Engineer: The target is a head-tail connector protein from Anaerotignum faecicola: MQKVVILMKLREVSAENLIRFAKIDDADEEPEVIEAIIEAGRKFVLSQTGLELEETDDKPDLAVAMLMVCADMYDNRSYETATGKAPSVNLAAQAIINQYCRNIL

The starting design is a 74-residue minibinder: NFFISRLSKMSRKEQEKVAIAMLILANWLSRQYKKNGGEISEETMEKFYSGFDEIEEKAENGELDGNFSFLKDL

How does it sit?

Analyst: The structures and outcomes here are all computed, and no affinity is measured. The binder's second helix lays Ala19, Met22, Leu23 and Ala26 across a hydrophobic patch formed by target Val64, Met68, Leu91, Ala92 and Ile96, while its Ser30 hydrogen-bonds to the backbone of target Asp61. On the third helix, binder Phe48, Tyr49 and Phe52 gather around target Phe21, and nearby acidic side chains pair with target Arg20 and Lys23. This design is our first reference.

Engineer: What does Phe52→Lys do in the binder's third helix?

Analyst: It gives a predicted gain and becomes the reference. Like the phenylalanine, lysine rests against target Phe21, but it also hydrogen-bonds to that residue's backbone. The bond plausibly outweighs the cost of bringing a positive charge near target Lys23.

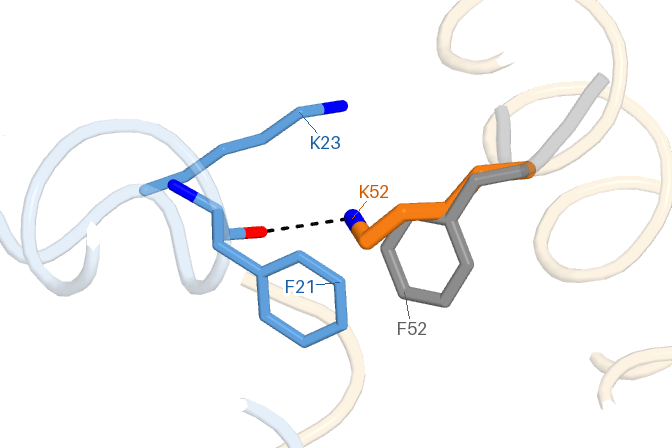
Phe52→Lys beside target Phe21 and Lys23, with the old side chain gray, the new one orange and target residues blue. These views use one predicted model apiece and draw its polar contacts as dashes; the description keeps to bonds found in a majority of the models.

Engineer: And Ile4→Tyr with Ser8→Arg, in the first helix?

Analyst: This candidate is a better predicted binder, so both edits carry forward. Binder Ile4 touches only target Asp75, whereas tyrosine also reaches Ala71, Asp72 and Asn90. Binder Ser8 has no lasting partner, but arginine forms a salt bridge with target Asp72 and a hydrogen bond to Ser88. Binder residues 3 to 5 also gain hydrogen bonds to target Asp75. The helix appears better anchored, though neither edit can be credited alone.

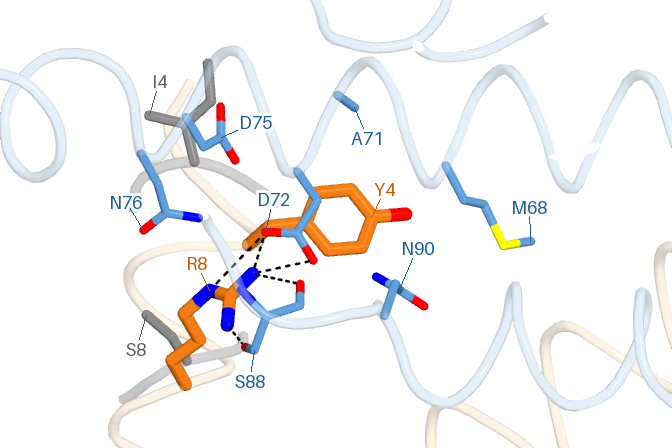
Ile4→Tyr and Ser8→Arg near target Asp72, Asp75 and Ser88, with the old binder laid onto the new pose.

Engineer: What about Asn1→Ser at the binder's tip?

Analyst: It is predicted to stabilize the complex and joins the reference. Asparagine grazes target Ala22 and Lys23, and serine grazes Ala22 and Asp75. Elsewhere, binder Leu23 gains contact with target Gln99, while binder Arg8 loses its packing against target Ser88. These shifts don't clearly explain the gain.

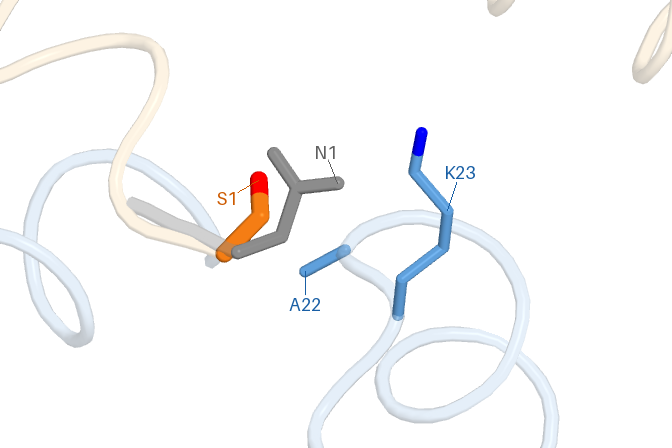
Asn1→Ser near target Ala22 and Lys23.

Engineer: How does Gln32→Glu fare in the second helix?

Analyst: Predicted binding is about the same, and the reference stays. Neither side chain keeps contact with the target, so the added charge has no evident partner there.

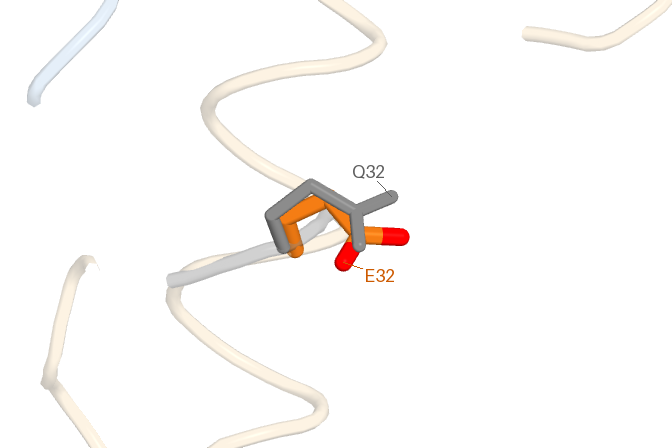
Gln32→Glu, with no target residue close enough to draw.

Engineer: And its neighbor, Tyr33→His?

Analyst: The prediction is level, so the edit isn't adopted. Either ring lies against target Asp58 and Pro60, suggesting that histidine can do the same job. Binder Arg8 also regains its packing against target Ser88.

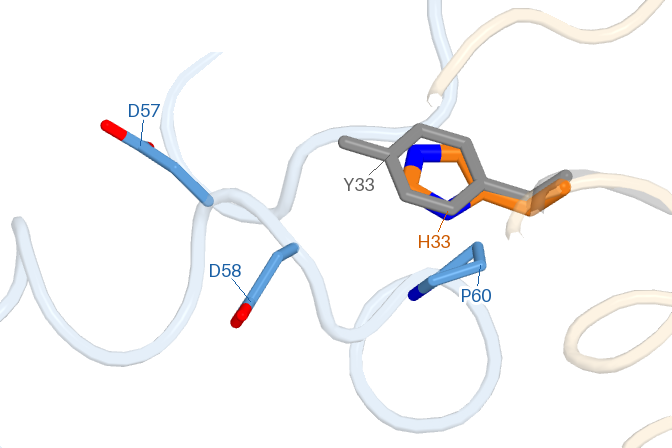
Tyr33→His beside target Asp57, Asp58 and Pro60.

Engineer: What comes of Phe2→Leu in the opening loop?

Analyst: There is no appreciable predicted change, and the reference stands. Leucine keeps phenylalanine's contact with target Asp75 and adds a hydrogen bond to it through the binder's backbone, without apparent benefit.

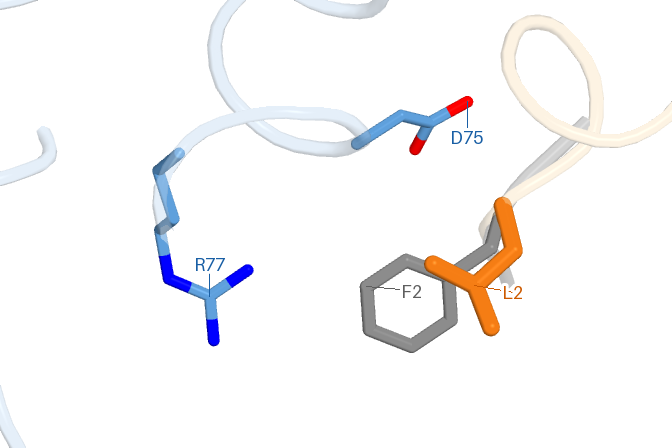
Phe2→Leu near target Asp75 and Arg77.

Engineer: How about Met22→Val in the second helix?

Analyst: That candidate is a poorer predicted binder, so methionine stays. Both side chains touch target Met68 and Ala92, but binder Arg8 loses a hydrogen bond to target Ser88, and binder Leu23 leaves target Gln99. Valine is shorter and branches close to the backbone, so it may fill this space less well and suit the helix less.

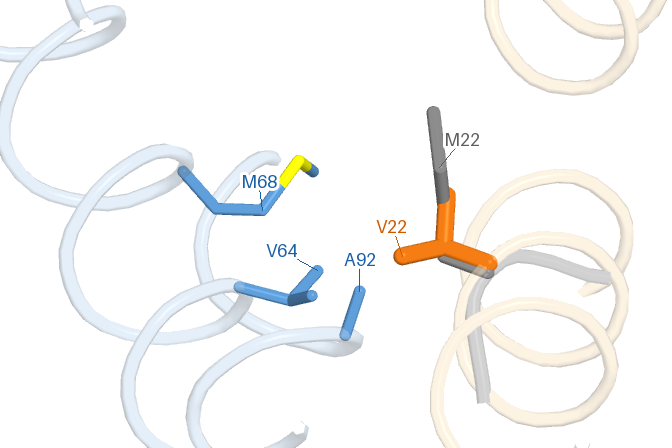
Met22→Val among target Val64, Met68 and Ala92.

Engineer: What happens with Arg8→His, Ser30→Asn and Phe48→Arg, one in each helix?

Analyst: The predicted loss is large, and none is kept. The candidate can't be placed reliably on the target, so its contacts are unknown. In the reference, binder Arg8 bonds to target Asp72 and Ser88, binder Ser30 bonds to target Asp61, and binder Phe48 covers target Phe21 and Val64. Putting a charge on that hydrophobic surface could be costly, but any of the edits might be responsible.

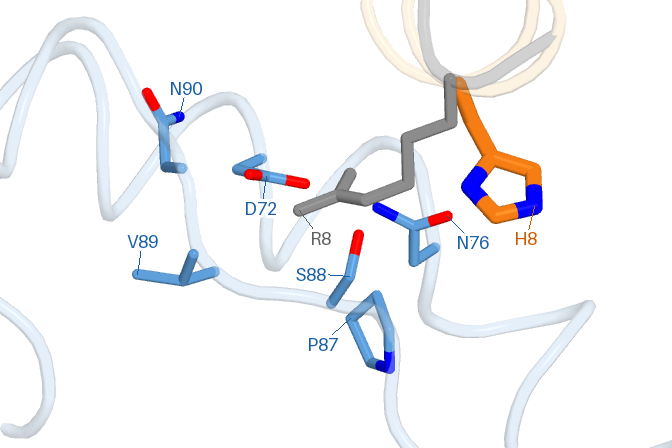
Arg8→His near target Asp72 and Ser88, with the candidate laid onto the earlier design's pose.

Engineer: And Phe3→Met in the first helix?

Analyst: It is predicted to destabilize the complex and is dropped. The backbone of binder Phe3 hydrogen-bonds to target Asp75, while methionine holds no steady contact. Binder Arg8 again loses a bond to target Ser88. The ring may help position this helix indirectly.

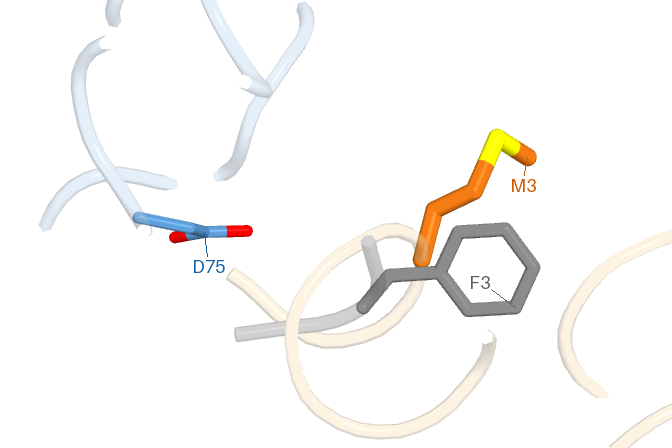
Phe3→Met beside target Asp75.

Engineer: What does Tyr33→Ile do?

Analyst: It makes a far poorer predicted binder, leaving the reference unchanged. Isoleucine keeps target Pro60 but trades Asp58 for Met8. Binder Ser30 loses its bond to target Asp61, and binder Ile40 parts from target Pro60. Since histidine is tolerated here, a flat, polar ring may seat this end of the helix better than a branched aliphatic group.

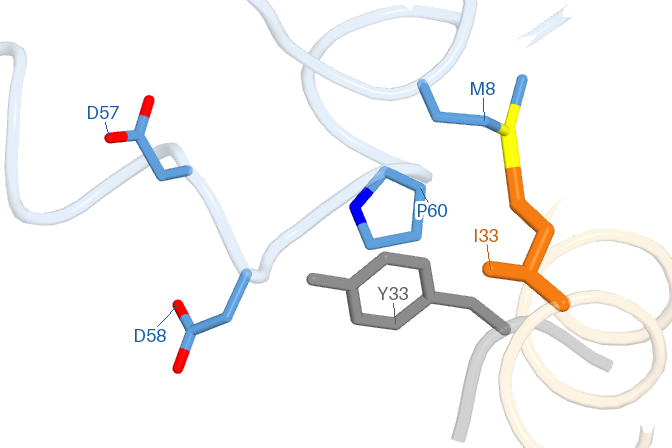
Tyr33→Ile near target Met8, Asp58 and Pro60.

Engineer: How do Asn27→Asp and Phe48→Tyr fare together?

Analyst: They come out about even in predicted binding, and neither carries forward. In the second helix, aspartate gives up asparagine's hydrogen bond to target Gln99. In the third, tyrosine preserves the ring contacts with target Phe21 and Val64. Some packing disappears elsewhere, while binder Ser1 gains a backbone bond with target Ala22, so the effects may offset each other.

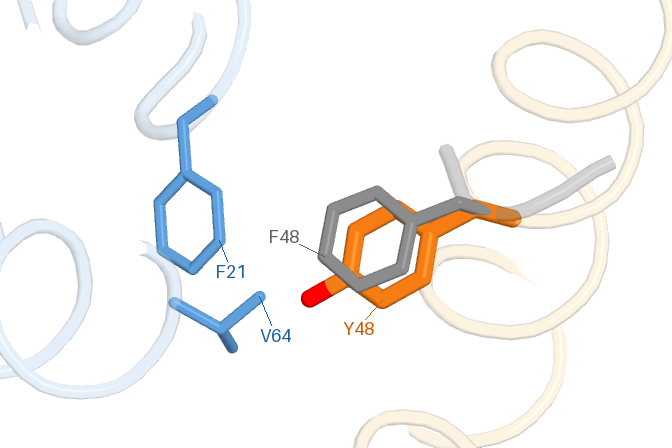
Phe48→Tyr beside target Phe21 and Val64.

Engineer: What about Glu39→Ser, in the loop before the third helix?

Analyst: It is predicted to be neutral, so the reference holds. Serine loses glutamate's contact with target Val5, and binder Ser1 again bonds to target Ala22. The lost contact seems dispensable.

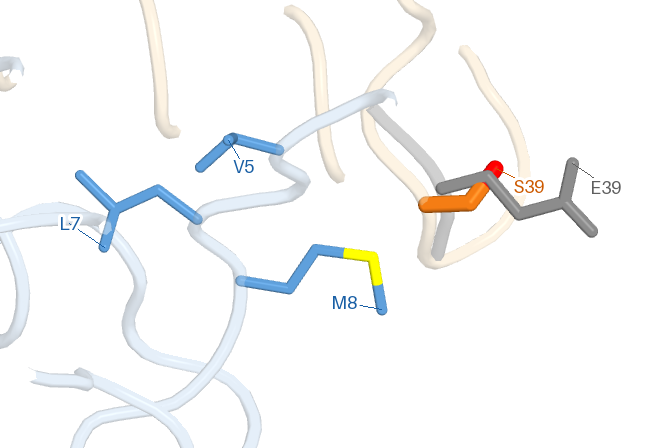
Glu39→Ser near target Val5, Leu7 and Met8.

Engineer: And Ala26→Pro, within the second helix?

Analyst: Predicted binding hardly moves, and alanine stays. Both residues sit against target Asp61, Val64 and Ile96, with contacts gained and lost elsewhere. Proline usually strains a helix because it lacks a backbone amide hydrogen, but no net penalty shows here.

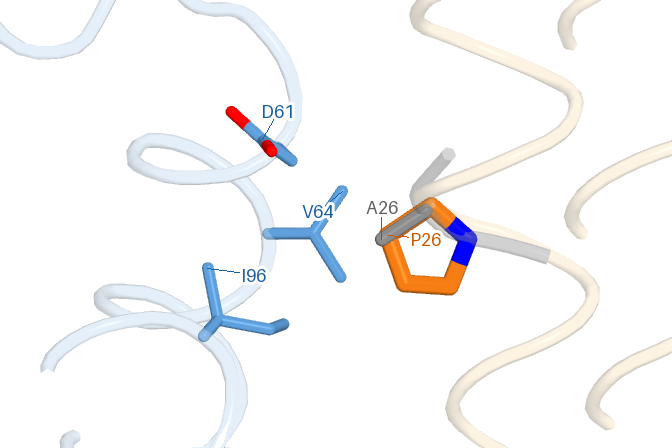
Ala26→Pro among target Asp61, Val64 and Ile96.

Engineer: What comes of combining Phe2→Gly, Ser5→Arg and Tyr33→His?

Analyst: Together they bring a predicted gain and become the reference. Glycine replaces ring packing against target Asp75 with a hydrogen bond from its own backbone. Binder Arg5 keeps serine's bond to the backbone of target Asp75 but loses the one to Asn76. Histidine retains target Asp58 and Pro60. Its neutrality alone points toward the other edits or the combination, but the contacts leave the cause unclear.

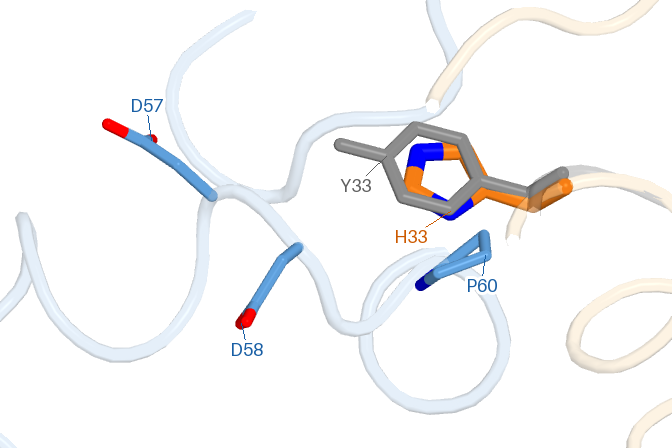
Tyr33→His in the combined candidate, beside target Asp57, Asp58 and Pro60.

Engineer: How does Lys52→Glu compare?

Analyst: It is a predicted loss, so lysine remains. Glutamate still touches target Phe21 and turns the like-charge pairing with target Lys23 into a salt bridge. However, it cannot donate lysine's hydrogen bond to the Phe21 backbone, and binder Tyr4 and Leu23 lose some packing. Phenylalanine lacks that bond too, which suggests it matters more here than matching charges.

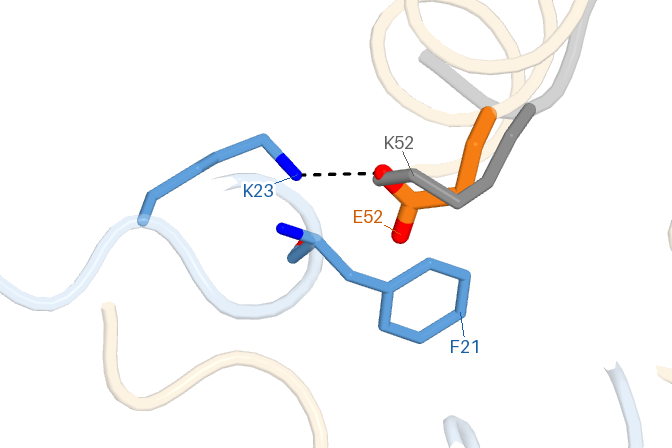
Lys52→Glu beside target Phe21 and Lys23.

Engineer: And Arg12→Leu, early in the second helix?

Analyst: The prediction is essentially unchanged, as is the reference. Arginine lies against target Leu91 and leucine only brushes it, so this contact probably contributes little.

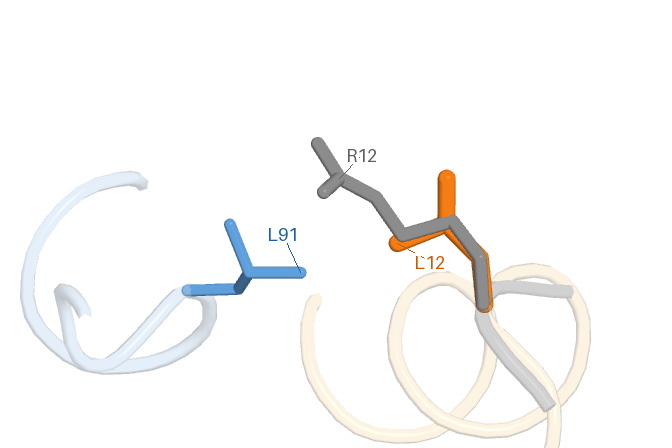
Arg12→Leu beside target Leu91.

Engineer: What about Gly2→Gln with Ser30→Ile?

Analyst: The pair is predicted to destabilize the complex greatly and isn't kept. Glutamine loses glycine's backbone bond to target Asp75. Isoleucine touches target Asp61 but has no hydroxyl to bond with its backbone. Binder Arg8 also loses its hydrogen bonds to target Ser88. Weaker anchoring at both sites is a plausible cause, though the edits can't be separated.

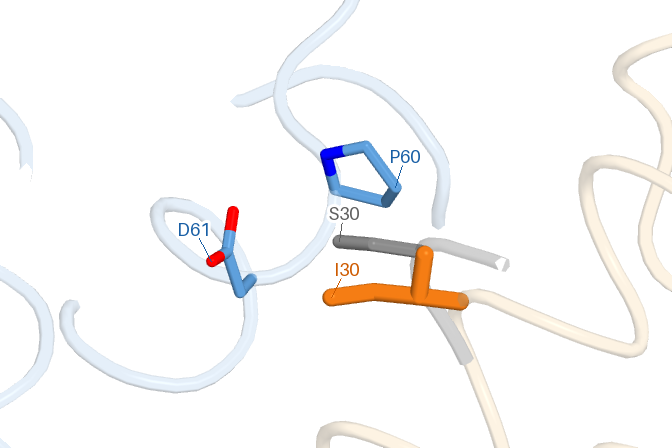
Ser30→Ile near target Pro60 and Asp61.

Engineer: Which design is best overall?

Analyst: The one carrying Asn1→Ser, Phe2→Gly, Ile4→Tyr, Ser5→Arg, Ser8→Arg, Tyr33→His and Phe52→Lys. It is a far better predicted binder than the start, with a confidently modelled interface: SGFYRRLRKMSRKEQEKVAIAMLILANWLSRQHKKNGGEISEETMEKFYSGKDEIEEKAENGELDGNFSFLKDL

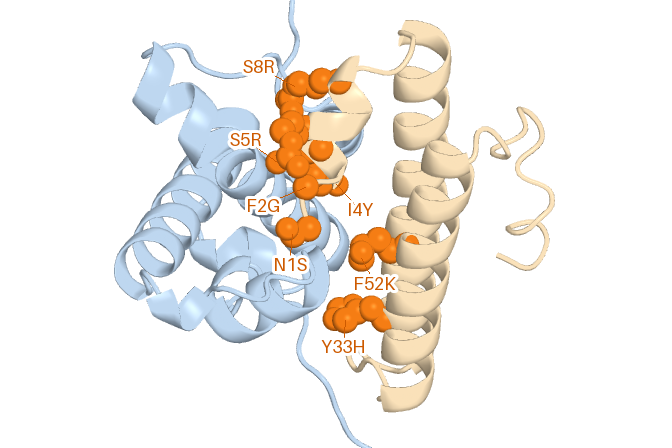
The final complex, with the target pale blue, the binder pale orange and side chains that differ from the start as orange spheres.

Engineer: So what does this target want from a binder?

Analyst: The predictions favor a hydrophobic center bordered by hydrogen bonds, often to the target's backbone. In the center, they prefer methionine to valine at binder position 22, against target Met68 and Ala92, and accept phenylalanine or tyrosine at 48, against target Phe21 and Val64. At 52 they favor lysine, which can both lie along target Phe21 and bond to its backbone.

In the first helix, they favor binder Tyr4 and Arg8 together, engaging target Asp72, Asp75 and Ser88, with binder Phe3 retained. Position 33 does best with tyrosine or histidine over target Pro60. A small hydrogen-bond donor at 30 looks worth keeping, although serine is only ever replaced alongside other edits. Binder positions 12, 32 and 39 appear more forgiving.

The predictions argue against Met3, Val22, Ile33 and Glu52 in the binder and, less certainly, against Ile30 or Arg48. Above all, they caution against giving up a bond to the target's backbone for an extra hydrophobic contact or salt bridge.